# Mutating a minibinder against a bacterial cyclic nucleotide-binding protein

The target is a bacterial cyclic nucleotide-binding protein.

Target sequence: MSRSRIAGLQRTPMFGAVSDQTLEFLLDRVDRREVKAGDYFFREGETGNSAYLLESGEASVLKDWCGQVHRLRGLSTGDCFGEVALLDLGKRSASIRADVDSDAIEIRAKDLHALVKRDPEQFALIYMNLGRELSRRLREADERLFRAHFEDHASLDGYAFEASKL

Starting binder: SVFDMFLETLKNLRNFTVEELEEKIKEVEEMIKDVEENGGSPIDLLFLKAMYLVLEAVREKKRRKEALAQ

Predicted starting complex, target first:
């Protein structure tokens, strides 16, 4: 039971290569969040200090622009969200709505801070995993913006977003 | 980059002396202050704050180990 869950978590981007002992420590401290279909894990603008890892279900990342709600992307089992709040209290930059009944692990900044004192190398590994995932998502978002801009402004030569010159 | 600094710090983490850790902590504190004041990258801030916490924890562990050995 616990071993199967740990192995599953180790296959997620957030916990890749994280030891069994570290996951046991974290799972003993974290809370489970159940969110019914149509309800929210959190809404844009709320203050948050937790990240989540979706263990079952599906969710949507939603953002309100000019009174219209846009779905930025979907979340499926193994995805993490809200992770920027792990280091700072800040306002949520998007809403996360469960599309079906969903379960997530809620990881608070204080849960990871307890780990840093016991095993700073495992703490650092989790943050490396989060940083790689965030970097991947930023590259994907930049690619989508570039393609949308190029497709909408074919007459403009689309040069403004070339990152290779930095 | 800040990510490269984070990786390098992790590679050398166990080998730093207390003095080297204090120097690194001071450097990271200044970088955090600069990013916060000048509106830098949130991802850089994430890694800088993680690096600070790791360095501080290792420094304290080494200080405690040295005190017990004496």
């Amino acid at each position: 039971m616990s071993r199967s869950r740990i192995a599953g978590l180790q296959r997620t981007p957030m916990f890749g290569a994280v030891s069994d002992q570290t996951l046991e420590f974290l799972l003993d401290r974290v809370d489970r969040r159940e969110v019914k279909a149509g309800d929210y894990f959190f809404r844009e603008g709320e203050t948050g200090n937790s990240a989540y890892l979706l263990e079952s279900g599906e969710a949507s990342v939603l953002k309100d622009w000019c009174g219209q709600v846009h779905r930025l992307r979907g979340l499926s089992t193994g995805d993490c969200f809200g992770e920027v709040a792990l280091l700072d209290l800040g306002k949520r930059s998007a809403s996360i709505r469960a599309d079906v009944d969903s379960d997530a692990i809620e990881i608070r900044a204080k849960d990871l801070h307890a780990l840093v004192k016991r095993d700073p190398e495992q703490f650092a590994l989790i943050y490396m995993n989060l940083g790689r995932e965030l970097s991947r998502r930023l590259r994907e978002a930049d690619e989508r913006l570039f393609r949308a801009h190029f497709e909408d402004h074919a007459s403009l030569d689309g040069y403004a977003f070339e990152a290779s010159k930095l | 980059s800040v990510f490269d600094m984070f990786l390098e710090t992790l590679k050398n983490l166990r080998n730093f002396t207390v003095e080297e850790l204090e120097e690194k902590i001071k450097e990271v504190e200044e970088m955090i202050k600069d990013v916060e004041e000048n509106g830098g990258s949130p991802i850089d801030l994430l890694f800088l704050k993680a690096m600070y916490l790791v360095l501080e924890a290792v420094r304290e562990k080494k200080r405690r180990k040295e005190a017990l050995a004496q």

All structures and outcomes here are computed predictions, without experimental confirmation.

## Step 1: aspartate in place of Ala50

Computationally, the binder carrying aspartate at position 50, in helix 3, binds less favorably than the starting design. Neither can be placed reliably on the target, so contacts cannot explain the difference. The starting design remains the current lead.

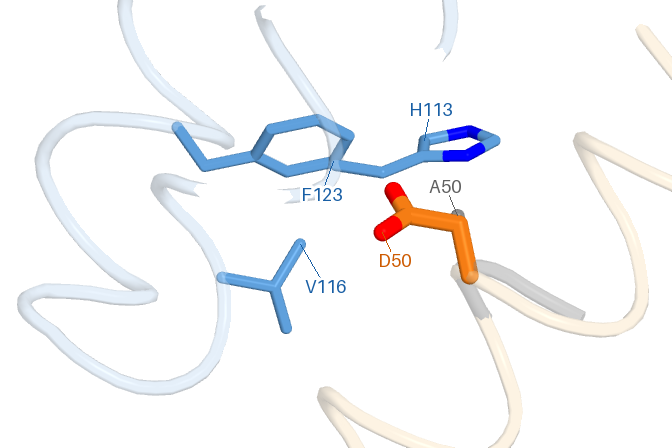
Aspartate (orange) in place of Ala50 (gray), with target His113, Val116 and Phe123 (blue) and the old binder overlaid on the new pose. These views use one predicted model apiece and draw its polar contacts as dashes; some don't hold up in repeat predictions, and the text doesn't count them.

## Step 2: isoleucine in place of Leu13

For this helix 1 mutation, the predicted binding verdict is neutral. One hydrophobic side chain replaces its isomer, and the binder's placement stays uncertain. Leu13 is retained.

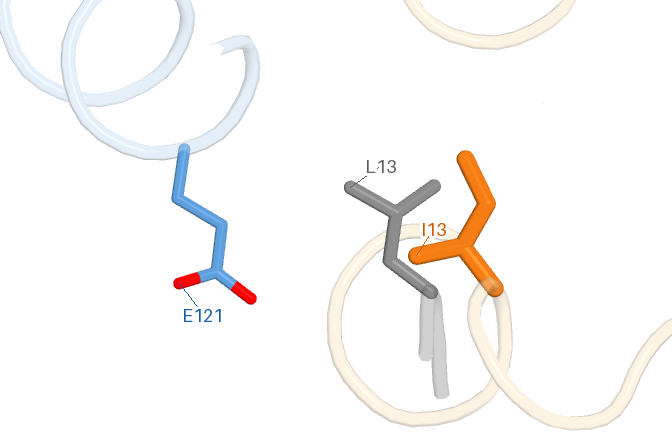
Isoleucine in place of Leu13, with target Glu121.

## Step 3: isoleucine in place of Pro42

Isoleucine here is expected to make the binder far superior to the current lead. A defined pose emerges, with Ile42 of helix 3 resting against target Val84 and Leu87. Its branched hydrocarbon plausibly suits this hydrophobic pair better than the compact proline ring does. The variant becomes the current lead.

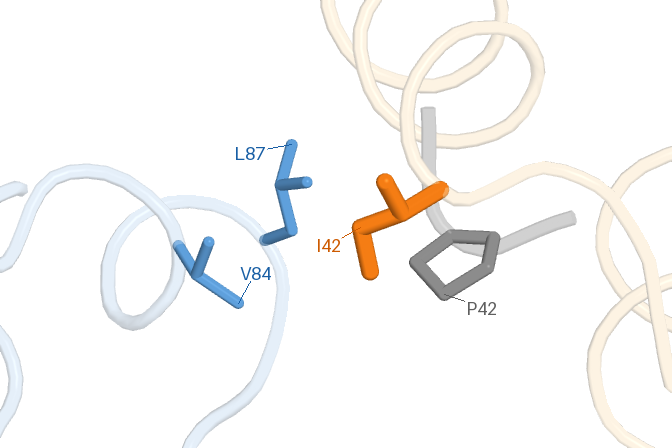
Isoleucine in place of Pro42, with target Val84 and Leu87.

## Step 4: isoleucine in place of Phe6, valine in place of Ile43, tyrosine in place of Leu46

With these mutations, the complex is predicted to form far less readily. In helix 1, Phe6 lies against target Ala124 and Met128, whereas Ile6 finds no lasting partner. Val43 still meets target Leu134 and Ser135. Tyr46 keeps leucine's contacts with target Leu87, Tyr127 and Leu130 and adds Leu89, Gly131 and Leu134, but binder Ile42 loses target Leu87.

Losing the ring at position 6 or crowding position 46 may outweigh the contacts gained here and elsewhere. The set is dropped.

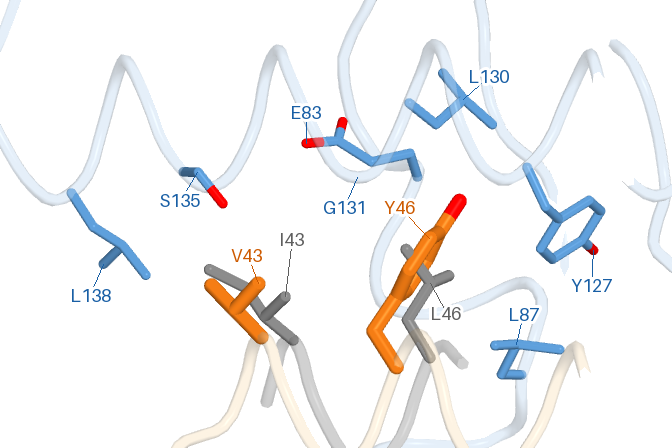
Tyrosine in place of Leu46 and valine in place of Ile43, with target residues including Leu87, Tyr127, Leu130 and Ser135.

## Step 5: phenylalanine in place of Leu53, alanine in place of Val58, proline in place of Lys61

Computationally, this variant binds much less favorably than the current lead. Leu53 originally sits against target His113 and Phe123, while Val58 and Lys61 graze the region around target Pro120. The variant has no dependable placement. Proline may disrupt helix 3, or phenylalanine may be too bulky, but the effects cannot be separated. None is kept.

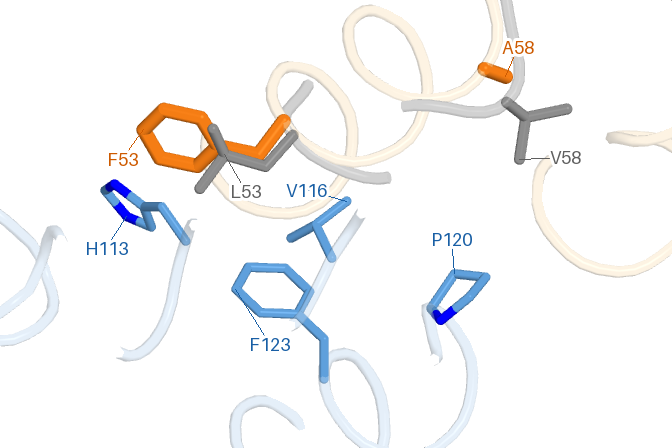
Phenylalanine in place of Leu53 and alanine in place of Val58, with target His113, Val116, Pro120 and Phe123.

## Step 6: methionine in place of Leu53

Looking at methionine, the modelled binding verdict is favorable. Met53 holds on to target His113 and Phe123 and also reaches Val116, probably because its longer, flexible chain follows this surface more closely. It enters the current lead.

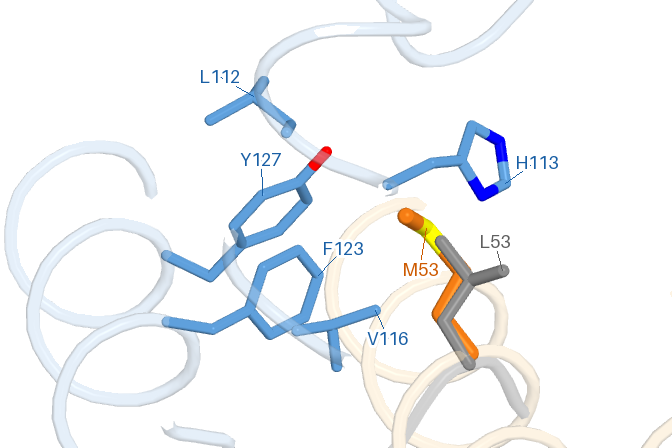
Methionine in place of Leu53, with target residues including His113, Val116 and Phe123.

## Step 7: asparagine in place of Met53

In predicted binding, asparagine makes the design far inferior to the current lead. Target His113 and Val116 fall out of reach, leaving Phe123. A short polar amide seems unable to cover this largely hydrophobic patch. Met53 stays.

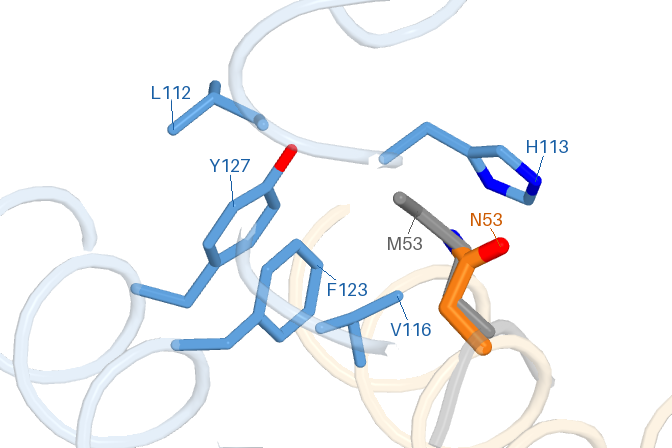
Asparagine in place of Met53, with target residues including His113, Val116 and Phe123.

## Step 8: lysine in place of Asn15, leucine in place of Phe47, glutamine in place of Met53

Upon these mutations, the modelled complex forms more readily. Position 15 has no persistent contact before or after. Leu47 keeps target Met128 but gives up Gly131, and Gln53 retains only target Phe123. Elsewhere, binder Phe3, Leu7 and Ile43 gain target Arg132, Met128 and Gly131, respectively, while binder Ile43 and Lys49 lose packing with target Leu138 and Leu87.

The smaller Leu47 might let helix 1 settle closer, and glutamine preserves more of methionine's length than asparagine does. No single mutation can be credited, and all three enter the current lead.

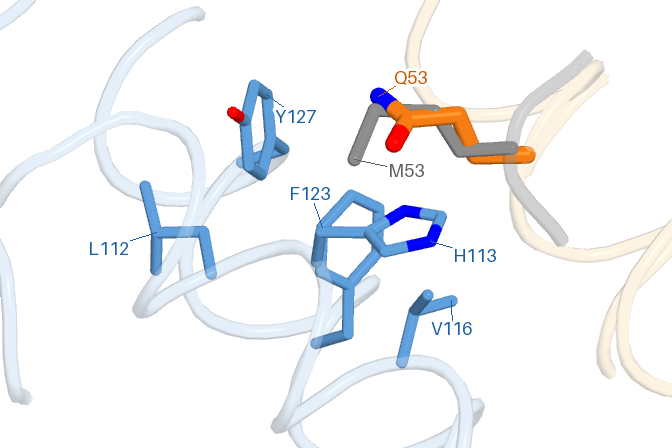
Glutamine in place of Met53, with target residues including His113, Val116 and Phe123.

## Step 9: valine in place of Ile43

Computationally, the binder carrying valine binds comparably to the current lead. Both side chains meet target Gly131, Leu134 and Ser135, and binder Lys49 regains packing against target Leu87. Isoleucine's extra carbon appears dispensable, which points suspicion in step 4 toward the other mutations. Ile43 stays.

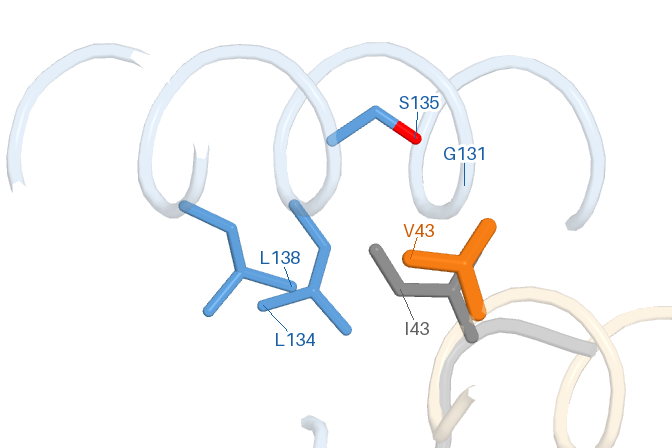
Valine in place of Ile43, with target Gly131, Leu134, Ser135 and Leu138.

## Step 10: asparagine in place of Val54

The predicted verdict on asparagine here is strongly unfavorable. Val54 nestles among target Pro120, Phe123 and Ala124, whereas the variant cannot be positioned with confidence. Burying an amide against these nonpolar side chains probably strips away water without replacing its hydrogen bonds. Val54 is retained.

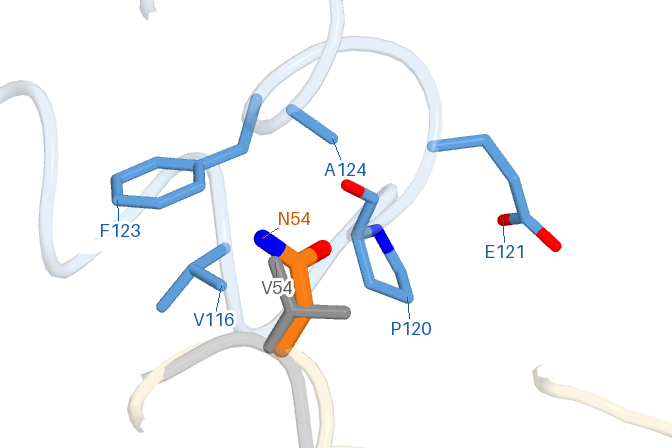
Asparagine in place of Val54, overlaid on the earlier pose, with target residues including Pro120, Phe123 and Ala124.

## Step 11: glutamate in place of Leu10, phenylalanine in place of Ile42, serine in place of Ile43

These mutations are expected to leave the binder far inferior to the current lead. The pose shifts. Position 10 trades target Ala124 for Met128 and a salt bridge with Arg132. Phe42 loses target Val84 and Leu87, and Ser43 touches only target Leu138. Binder Phe3 and Phe6 also lose contacts. The salt bridge and new packing elsewhere apparently cannot replace the original hydrophobic fit, and the set is dropped.

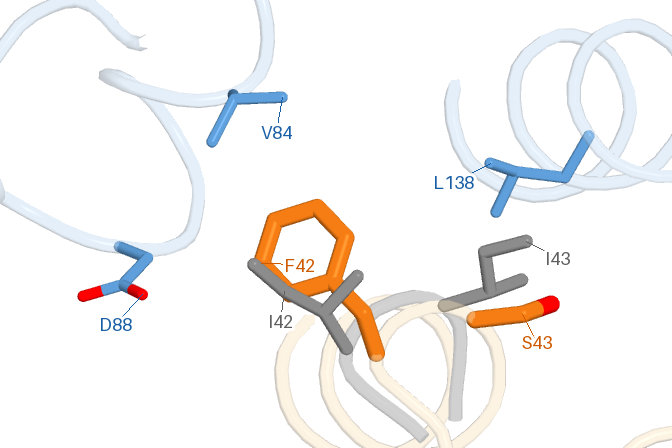
Serine in place of Ile43 and phenylalanine in place of Ile42, with target Val84, Asp88 and Leu138 and the old binder overlaid on the new pose.

## Step 12: tyrosine in place of Phe3, asparagine in place of Leu13, phenylalanine in place of Leu46

With this set, the complex is predicted to form less readily. Tyr3 preserves contact with target Met128 and Arg132, and Asn13 turns packing against target Glu121 into a hydrogen bond. Phe46 additionally reaches target Gly131 and Leu134, but binder Ile42 loses target Val84. As in step 4, a ring at position 46 may displace Ile42, though neither step isolates it. The current lead stands.

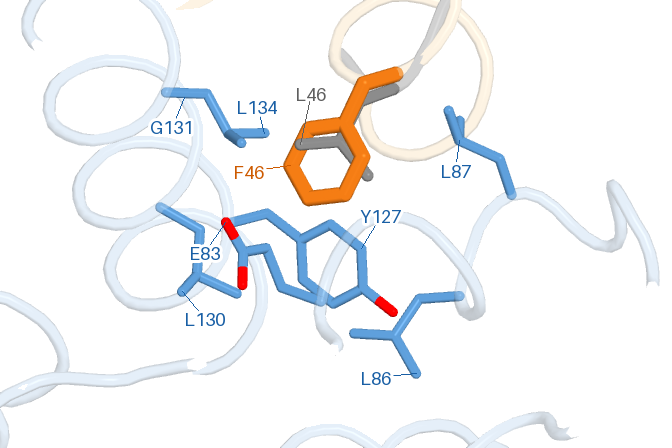
Phenylalanine in place of Leu46, with target residues including Leu87, Tyr127, Leu130, Gly131 and Leu134.

## Step 13: tryptophan in place of Phe3, glutamine in place of Leu45, lysine in place of Ala50

Computationally, this variant binds far less favorably than the current lead. Beforehand, Phe3 meets target Met128 and Arg132, Leu45 meets target Leu87, and Ala50 meets target Tyr127. Afterward, no reliable pose remains. Together with step 1, this suggests that position 50 tolerates charge or bulk poorly, although the other mutations may contribute. All are dropped.

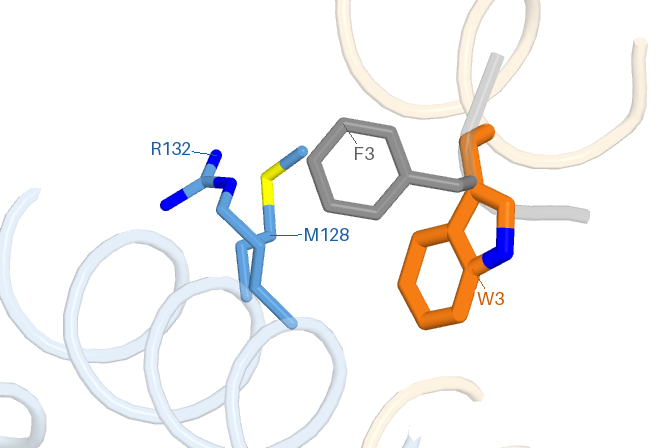
Tryptophan in place of Phe3, overlaid on the earlier pose, with target Met128 and Arg132.

## Step 14: histidine in place of Phe3

For histidine, the computed binding verdict is strongly unfavorable. His3 keeps target Met128 but loses Arg132, and the pose shifts, with binder Phe6, Leu7 and Leu10 changing partners. The smaller, more polar ring seems to anchor helix 1 poorly. Phe3 stays.

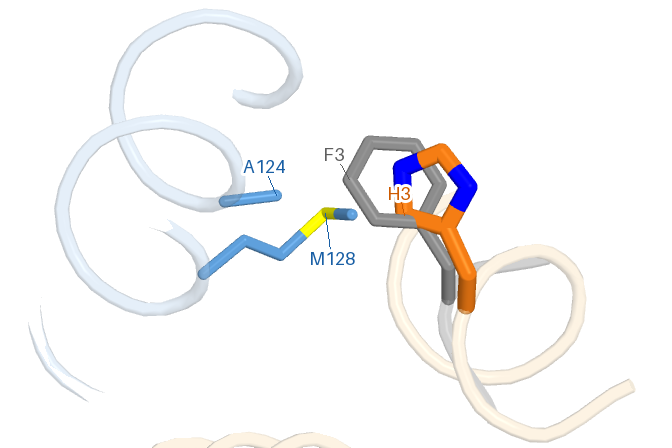
Histidine in place of Phe3, with target Ala124 and Met128 and the old binder overlaid on the new pose.

## Step 15: tyrosine in place of Phe3

In predicted binding, tyrosine puts the design on par with the current lead. Both residues lie against target Met128 and Arg132, suggesting that their shared six-membered ring is what matters. The loss in step 12 therefore probably involves its other mutations. Phe3 is retained.

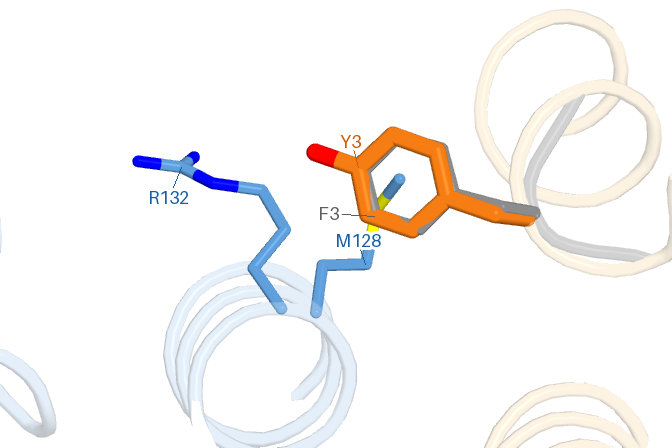
Tyrosine in place of Phe3, with target Met128 and Arg132.

## Step 16: glutamine in place of Leu45

Upon this mutation, the modelled complex forms less readily. Gln45 still touches target Leu87, but binder Lys49 loses its hydrogen bond to that residue's backbone. A polar amide is likely a poorer partner for the target's leucine. Leu45 stays.

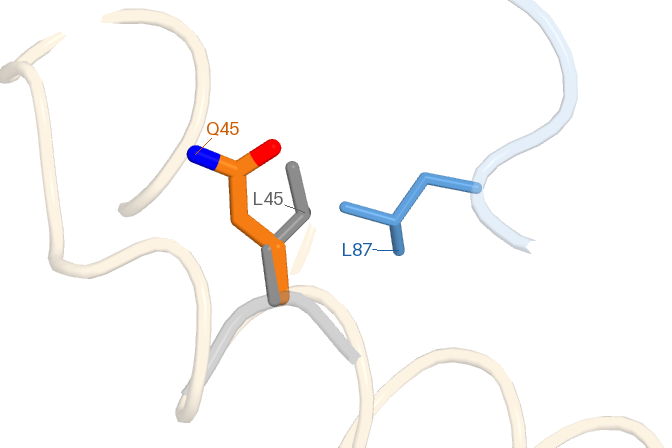
Glutamine in place of Leu45, with target Leu87.

## Step 17: valine in place of Leu10, glutamate in place of Ile43, serine in place of Gln53

Computationally, the binder carrying these mutations compares unfavorably with the current lead. Val10 exchanges target Ala124 for Glu121 and Met128. Glu43 gains a hydrogen bond to target Ser135 but loses Leu134, while Ser53 still touches target Phe123. Lost hydrophobic packing at position 43 is one possible cause, and shorter side chains at 10 and 53 are another. The set is dropped.

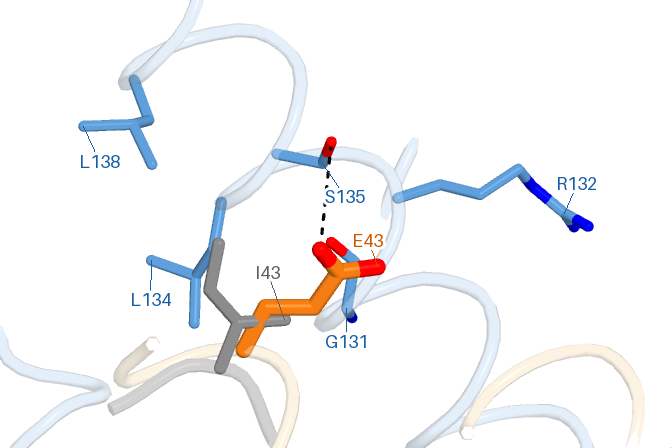
Glutamate in place of Ile43, with target residues including Gly131, Leu134 and Ser135.

## The resulting design

The best design comes from step 8 and is predicted to bind far better than the start. It carries lysine in place of Asn15, isoleucine in place of Pro42, leucine in place of Phe47 and glutamine in place of Leu53.

Final binder: SVFDMFLETLKNLRKFTVEELEEKIKEVEEMIKDVEENGGSIIDLLLLKAMYQVLEAVREKKRRKEALAQ

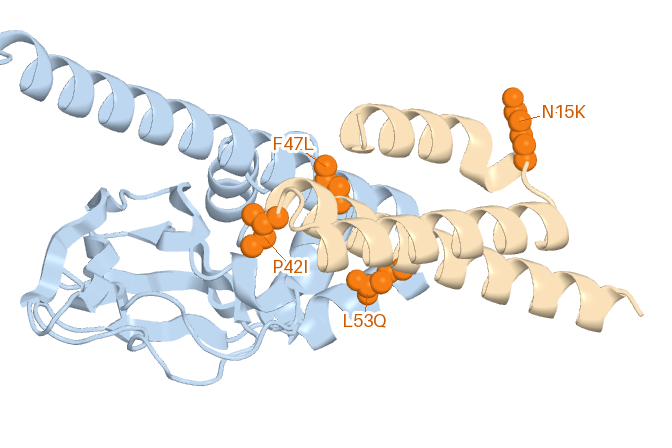
The final complex, with the target pale blue, the binder pale orange and side chains that differ from the start as orange spheres.

## What this target wants from a binder

The predictions favor a mostly hydrophobic face built from binder helices 1 and 3. On helix 1, they favor phenylalanine or tyrosine at position 3, against target Met128 and Arg132. Binder Phe6, Leu7 and Leu10 cover the patch formed by target Ala124 and Met128, and binder Arg14 forms a salt bridge with target Glu121, though none is tested alone.

On helix 3, they favor aliphatic side chains: Ile42 and Leu45 around target Leu87, isoleucine or valine at 43 beside target Leu134, and Val54 against target Pro120, Phe123 and Ala124. Binder Leu46 and Ala50, both against target Tyr127, appear worth preserving. Position 53 seems to suit a long, flexible side chain, either methionine or, with its accompanying mutations, glutamine.

The predictions disfavor histidine at binder position 3, glutamine at 45, asparagine at 53 or 54, and probably charge at 50. Aromatic rings at 46 and polar residues at 43 are suspect, although they appear only in combinations. An added hydrogen bond or salt bridge does not rescue any variant here that gives up the established hydrophobic packing.